# Minibinder variants against a pectinesterase inhibitor domain-containing protein

The target is a pectinesterase inhibitor domain-containing protein.

Target sequence: MLKPLALLILFLSTIQPNNGENSLEKTCNQTPNKTLCIQYLESSPRSPNADVHEFALIMFNIMRDKATTTIIKIDKLLAGNNIRPGTREYKSLEICATIYKEIATSNARRALETLPAGDPEAAIDAANDVVRKANQCEDNFVGRISKDMRTPVSDDNKDMENVATISAAIAELLRRSS

Starting binder sequence: MKLTKKEKKEKEKNKIANELTDIALENSKNIVKFKYAAADTDDDDVKEEASKAFDDLVEQSEKIFKIIEKLEK

Structure prediction before any mutation:
Amino acid sequence: MLKPLALLILFLSTIQPNNGENSLEKTCNQTPNKTLCIQYLESSPRSPNADVHEFALIMFNIMRDKATTTIIKIDKLLAGNNIRPGTREYKSLEICATIYKEIATSNARRALETLPAGDPEAAIDAANDVVRKANQCEDNFVGRISKDMRTPVSDDNKDMENVATISAAIAELLRRSS
Amino acid sequence: MKLTKKEKKEKEKNKIANELTDIALENSKNIVKFKYAAADTDDDDVKEEASKAFDDLVEQSEKIFKIIEKLEK
Repeated sequence: MLKPLALLILFLSTIQPNNGENSLEKTCNQTPNKTLCIQYLESSPRSPNADVHEFALIMFNIMRDKATTTIIKIDKLLAGNNIRPGTREYKSLEICATIYKEIATSNARRALETLPAGDPEAAIDAANDVVRKANQCEDNFVGRISKDMRTPVSDDNKDMENVATISAAIAELLRRSS
Repeated sequence: MKLTKKEKKEKEKNKIANELTDIALENSKNIVKFKYAAADTDDDDVKEEASKAFDDLVEQSEKIFKIIEKLEK
């Protein structure tokens, strides 16, 4: 049984007048992961005054930025001495570097061009392709079940999958309202 | 259909970000080329200079992406 004060606080939070229902919270409630959506969007200084169209732009900018961070991480690994050229792990990292370059220069770039042009479906397609690409990078290492081993970029791949899934969901809101 | 002033400004920022991203990614390709070119030398001075060059190229890419991030503010 909740304490009276804690119940009152929860009740007030759910009943408070929504003067626009905090556009960010309303948008994120319509995504598969409300908590991550809020975290991603609040990381941008553009979000306090954003509409759904701008939220989509913010998400695809985050996609590009995270792809570039992952590329930099991979380049540091390839330039270091801990993973030798010619090994399977080195080749898998090279493939992942190519994949993340495509995310930044093809997928995110296409979405950032097509959303202002009024084509949210192209942005949805770009985001869905990023989900596949992040999984392709992860799966390109030796099978995870058979090795019970995380890859050097497993966290980056999961984060990119989350970004792409939320990006597609927000772009879908634009497609439905047009 | 004509672009609004806001839409035109956003398109120009995206164009600049795209150009800088392409420069950073070309720099990233050079990081790997540098490693292969220096990988099997036994000369410690060459290895040290190659390591410094790798670090410099990574740092340049990080600076370029930081500029892109500021364009979006």

Every structure and outcome here reflects a computed prediction of the interface rather than a laboratory measurement.

## 1. S51N/D55Q

Does predicted binding survive S51N/D55Q intact? Yes, and it improves greatly, so both replacements are carried forward.

Both sit on the binder's second helix, where neither original residue holds a steady target contact. Asn51 makes none either, and Gln55 only grazes target Ala79. Elsewhere, binder Lys6 gains a salt bridge to target Glu54, and some packing shifts. The local contacts do not explain so large a gain, and neither replacement can be credited alone.

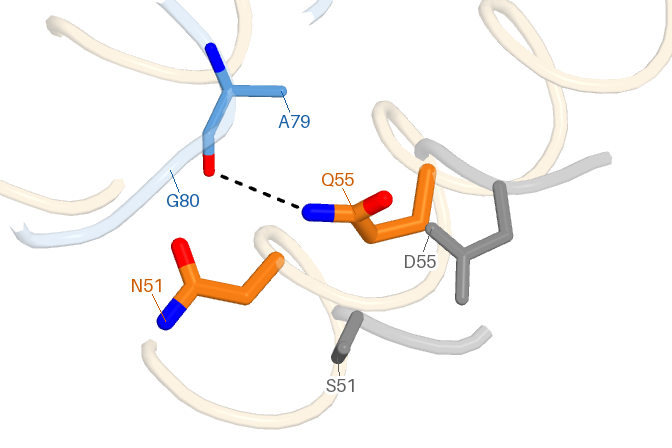
S51N/D55Q with target Ala79 and Gly80, showing old side chains in gray, new ones in orange and target residues in blue. Each close-up shows one of several predicted models, with close polar atoms joined by dashes; the description keeps to bonds found in a majority of the models.

## 2. E62Q

In which direction does E62Q push predicted binding? Sharply downward, and the replacement is dropped.

Glu62, on the binder's second helix, rests against target Lys76 and forms a salt bridge with it. Glutamine has a similar shape but no charge. Losing the bridge may matter in this particular design, but the variant's structure is too uncertain to confirm that.

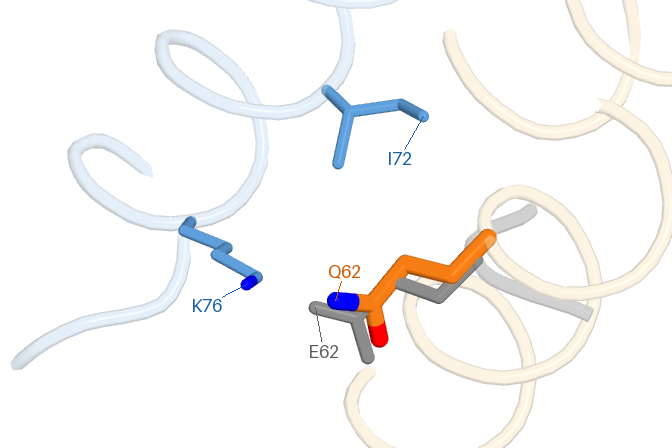
E62Q with target Ile72 and Lys76.

## 3. Y36E

Does Y36E compromise predicted binding? Yes, severely, so Tyr36 stays.

On the binder's first helix, Tyr36 lies against target Pro85, Tyr90 and Glu94 and hydrogen-bonds to Glu94. Glutamate gives up these contacts and brings its negative charge close to that of Glu94. Repulsion, on top of the lost packing, is the likely cause.

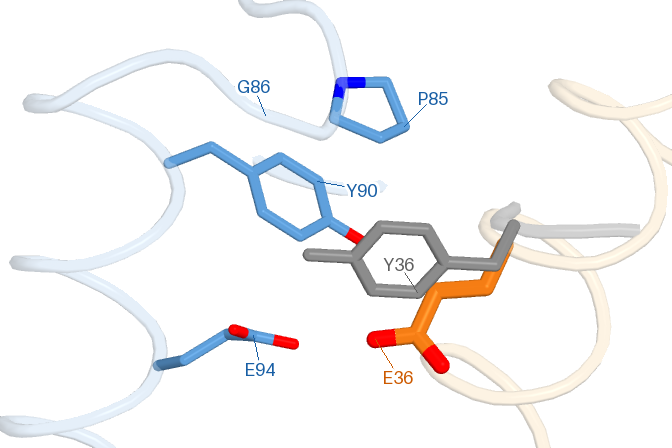
Y36E with target Pro85, Gly86, Tyr90 and Glu94.

## 4. A24V

Does modelled binding hold up under A24V? Yes, and it improves, making this variant the best design so far.

Ala24, on the binder's first helix, has no lasting contact with the target. The larger valine reaches target Thr68 and Ile72, although binder Leu25 loses its contact with target Ile71. The branched, nonpolar side chain probably helps by covering hydrophobic surface that alanine cannot reach.

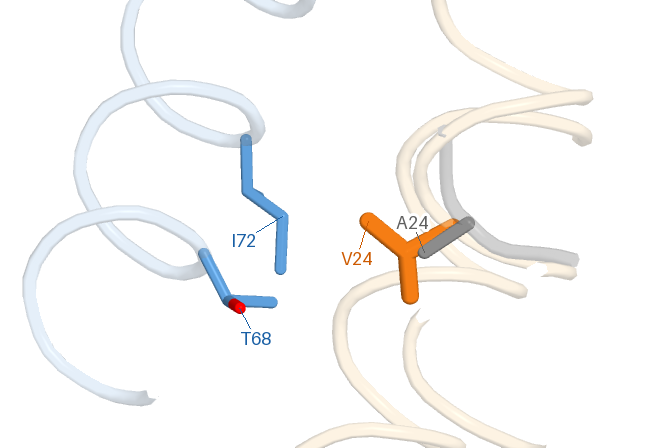
A24V with target Thr68 and Ile72.

## 5. E62D/K73M

Which way does E62D/K73M move predicted binding? Nowhere; it stays about level, and neither replacement is kept.

Aspartate at binder position 62 is shorter than glutamate but preserves the salt bridge to target Lys76. At the binder's C-terminus, methionine only brushes target Pro45, as lysine does. The similar contacts fit the similar outcome.

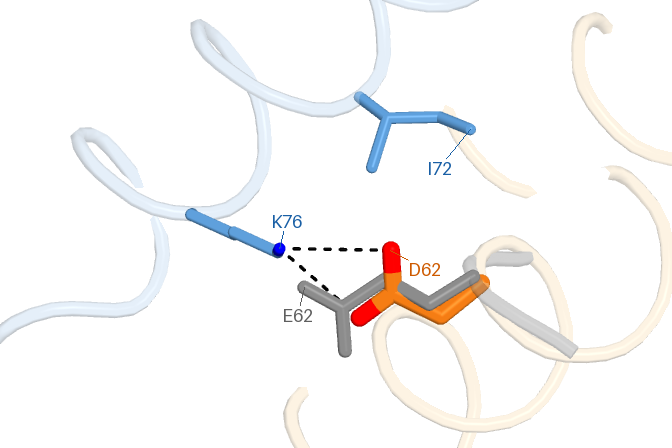
E62D with target Ile72 and Lys76.

## 6. L25V

Is L25V expected to compromise binding? No, predicted binding is about the same, and Leu25 stays.

Leucine at this position on the binder's first helix leans on target Lys101, and so does valine. Lysine has a long hydrocarbon stem beneath its charged tip, which may offer either nonpolar residue an adequate surface.

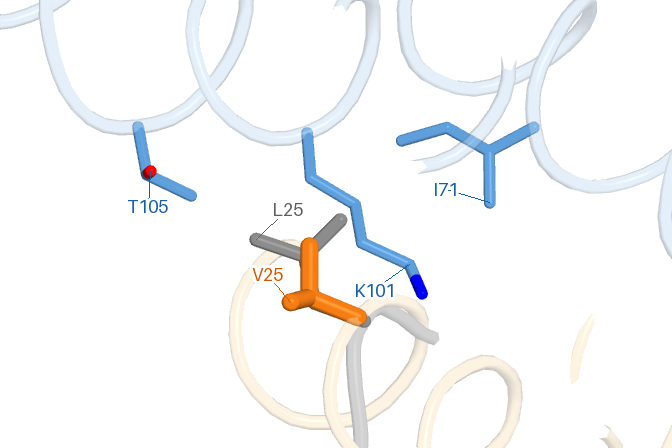
L25V with target Ile71, Lys101 and Thr105.

## 7. T21V

Does computed binding survive T21V intact? Yes, essentially unchanged, and the replacement is not adopted.

Thr21, on the binder's first helix, skims target Arg64, Thr68 and Arg109. Valine swaps the hydroxyl for a methyl group and settles against Arg64. That closer contact apparently adds too little to matter.

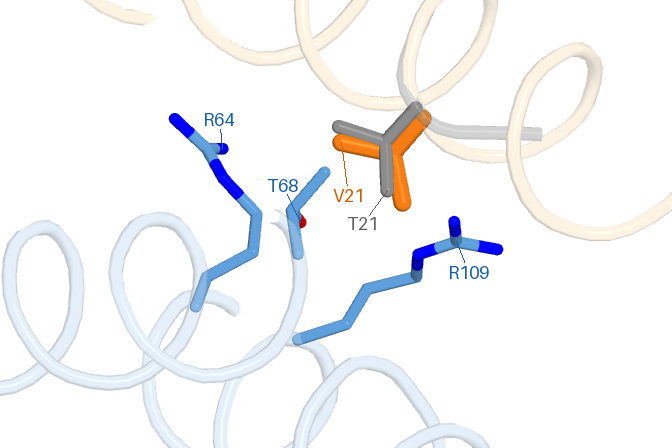
T21V with target Arg64, Thr68 and Arg109.

## 8. Y36W

In which direction does Y36W push modelled binding? Neither way; it roughly matches the best design so far, which keeps Tyr36.

Like the binder's tyrosine, tryptophan lies against target Pro85 and Tyr90 and hydrogen-bonds to Glu94. It also reaches target Gly86. Both residues combine an aromatic ring with a hydrogen-bond donor, which probably makes them interchangeable here.

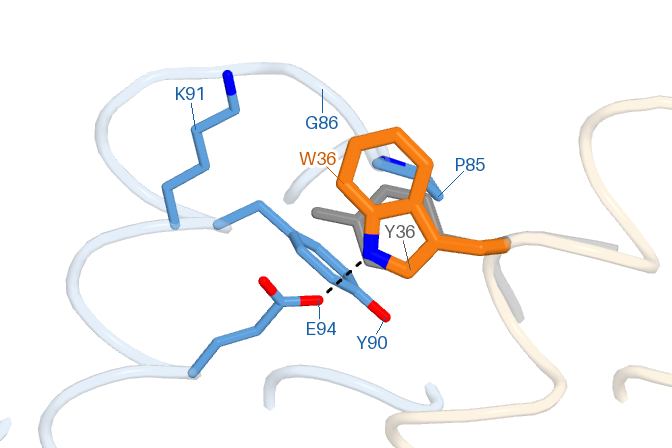
Y36W with target Pro85, Gly86, Tyr90 and Glu94.

## 9. E62Q with Val24 present

Does E62Q compromise predicted binding now that the binder carries Val24? No, it stays about the same, and Glu62 is retained.

The salt bridge to target Lys76 disappears, leaving binder Gln62 in only faint contact with target Ile72 and Lys76. The bridge is therefore not always needed. Since A24V is the only sequence difference from variant 2, its added packing may cushion the loss, though that variant's uncertain structure makes this tentative.

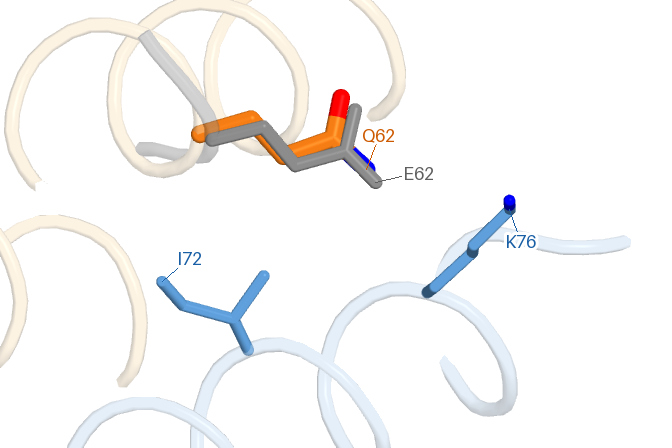
E62Q with target Ile72 and Lys76.

## 10. K73D

Does predicted binding come through K73D intact? Yes, with little change, and Lys73 stays.

The replacement reverses the charge of the binder's last side chain, which only grazes target Pro45 before and after. With no charged partner in contact, the sign of the charge seems unimportant.

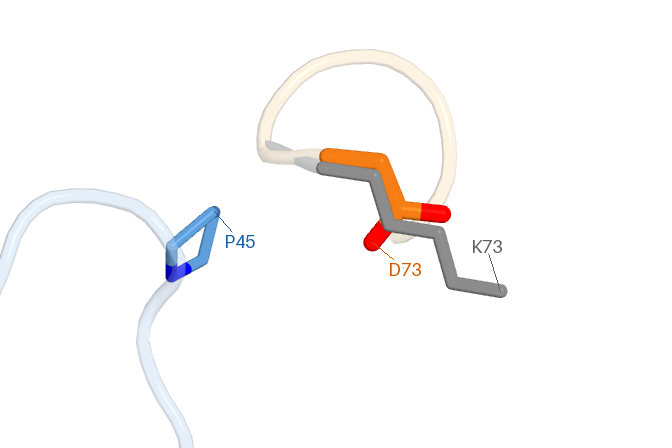
K73D with target Pro45.

## 11. F54A

Which way does F54A push computed binding? Upward, and this variant becomes the best design so far.

Phe54, on the binder's second helix, presses against target Ala79, which alanine hardly reaches. With the ring gone, binder Lys35 shifts its packing from target Pro85 and Tyr90 to Ala79. Binder Tyr36 also gains contact with target Gly86, including a hydrogen bond to its backbone. Removing bulk may let the first helix sit better against this target loop.

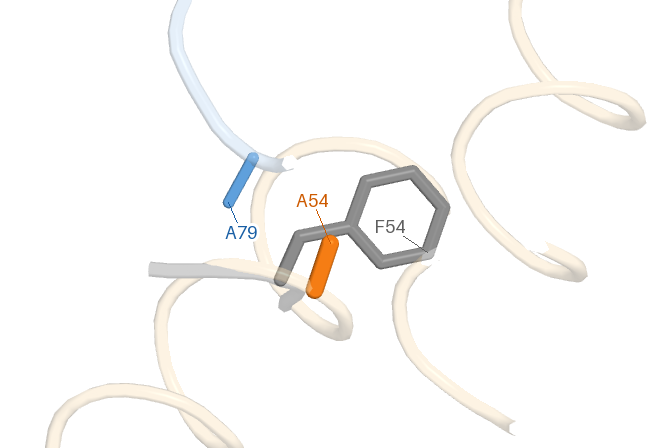
F54A with target Ala79.

## 12. V58A/F65W

Does V58A/F65W compromise modelled binding? No, it holds about steady, and neither replacement is carried forward.

Both lie on the binder's second helix. Ala58 keeps valine's contact with target Lys76 but loses Asp75, while Trp65 keeps phenylalanine's contacts with target Asp65, Thr69 and Ile72 but loses Thr68. Binder Thr21 and Ala54 now meet target Thr68 and Ala79, respectively. Gains and losses may cancel, but the separate effects are unknown.

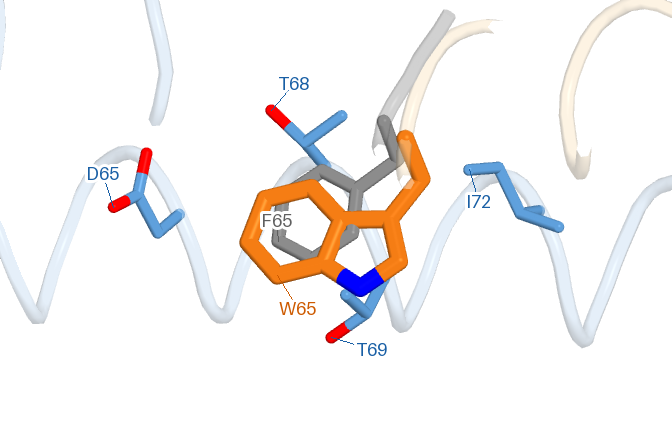
F65W with target Asp65, Thr68, Thr69 and Ile72.

## 13. K29E/Y36L

Does predicted binding survive K29E/Y36L intact? Yes, at about the same level, so the best design so far stands.

On the binder's first helix, Lys29 scarcely meets target Lys101, whereas Glu29 forms a salt bridge with it. Binder Leu36 loses tyrosine's hydrogen bonds and broad packing, merely brushing target Pro85. The new bridge may offset that loss, or position 36 may tolerate a neutral residue better than an acidic one. This pair cannot distinguish the two readings.

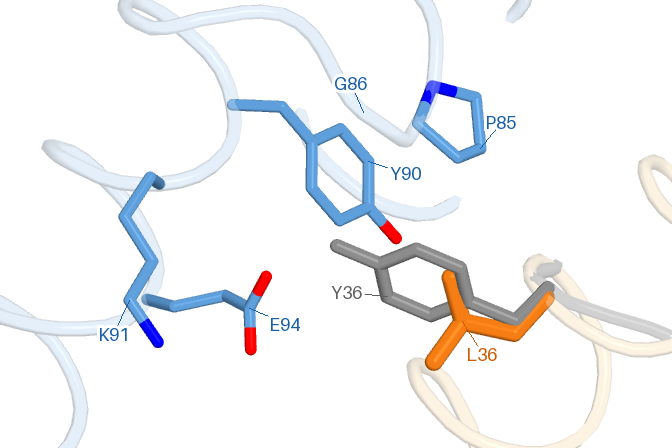
Y36L with target Pro85, Gly86, Tyr90 and Glu94.

## 14. S28N/I31Y

In which direction does S28N/I31Y push predicted binding? Steeply downward, and both replacements are dropped.

On the binder's first helix, Ser28 hydrogen-bonds to target Asp75, and Ile31 nestles against target Asp75, Leu78 and Ala79. The larger residues keep these contacts and add others: Asn28 reaches target Ile71 and Lys101, and Tyr31 hydrogen-bonds to the target backbone.

However, binder Lys35 loses its hydrogen bonds to the backbone of target Ala79 and Gly80, and binder Tyr36 loses packing against target Glu94. Extra bulk from either or both replacements may displace the end of the helix.

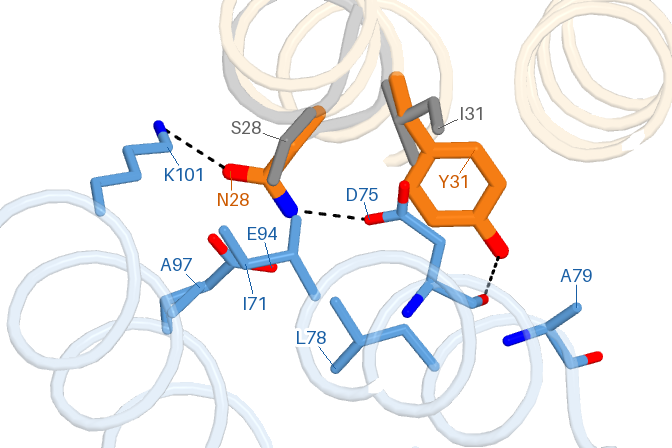
S28N/I31Y with target Ile71, Asp75, Leu78, Ala79 and Lys101.

## 15. M1Y

Is M1Y predicted to compromise binding? No, it makes little difference, and Met1 stays.

Neither methionine nor tyrosine at the binder's N-terminus holds a steady contact with the target, so the aromatic ring presumably has nothing to engage.

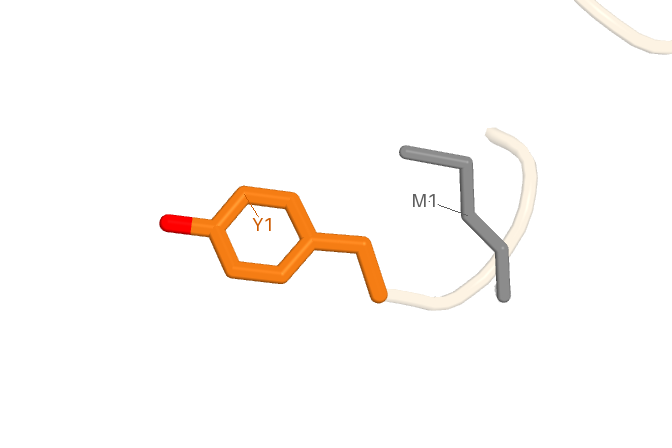
M1Y with the old binder laid onto the new pose and no target residue close enough to draw.

## What the predictions favor

The best design overall carries A24V/S51N/F54A/D55Q. It is predicted to bind far better than the starting design, and its interface is modelled with confidence.

Final binder sequence: MKLTKKEKKEKEKNKIANELTDIVLENSKNIVKFKYAAADTDDDDVKEEANKAAQDLVEQSEKIFKIIEKLEK

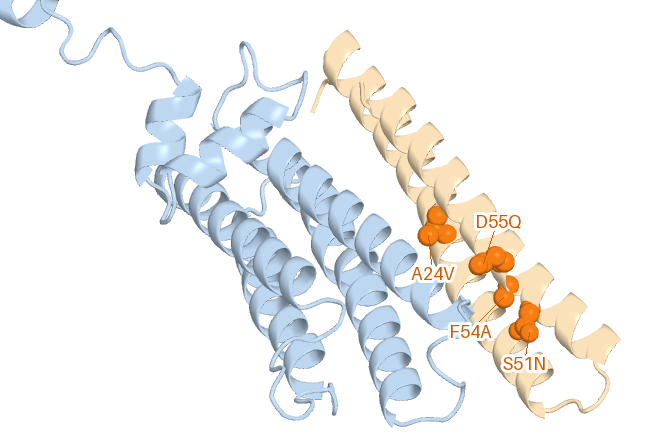
The final complex, with the target in pale blue, the binder in pale orange and side chains that differ from the start as orange spheres.

The binder's first helix carries much of the modelled interface. Its polar Glu10, Asn14, Asn18 and Asp22 engage target Arg46, Arg64 and Arg109, though no variant tests them. The predictions favor valine over alanine at binder position 24, against target Thr68 and Ile72, and accept leucine or valine at 25. They favor keeping binder Ser28 and Ile31 beside target Asp75, with binder Lys35 bonded to the target backbone. At binder position 36, tyrosine or tryptophan suits target Pro85, Tyr90 and Glu94.

On the binder's second helix, the predictions favor Asn51 and Gln55 as a pair, and a small residue at 54. Val58 and an aromatic residue at 65 supply packing. An acidic residue at 62, facing target Lys76, is the safer choice, although it is not always required. The binder's terminal residues tolerate each replacement tried.

The predictions argue against a negative charge at binder position 36 and against enlarging positions 28 and 31 together. They appear to reward added contacts only when the rest of the interface still fits.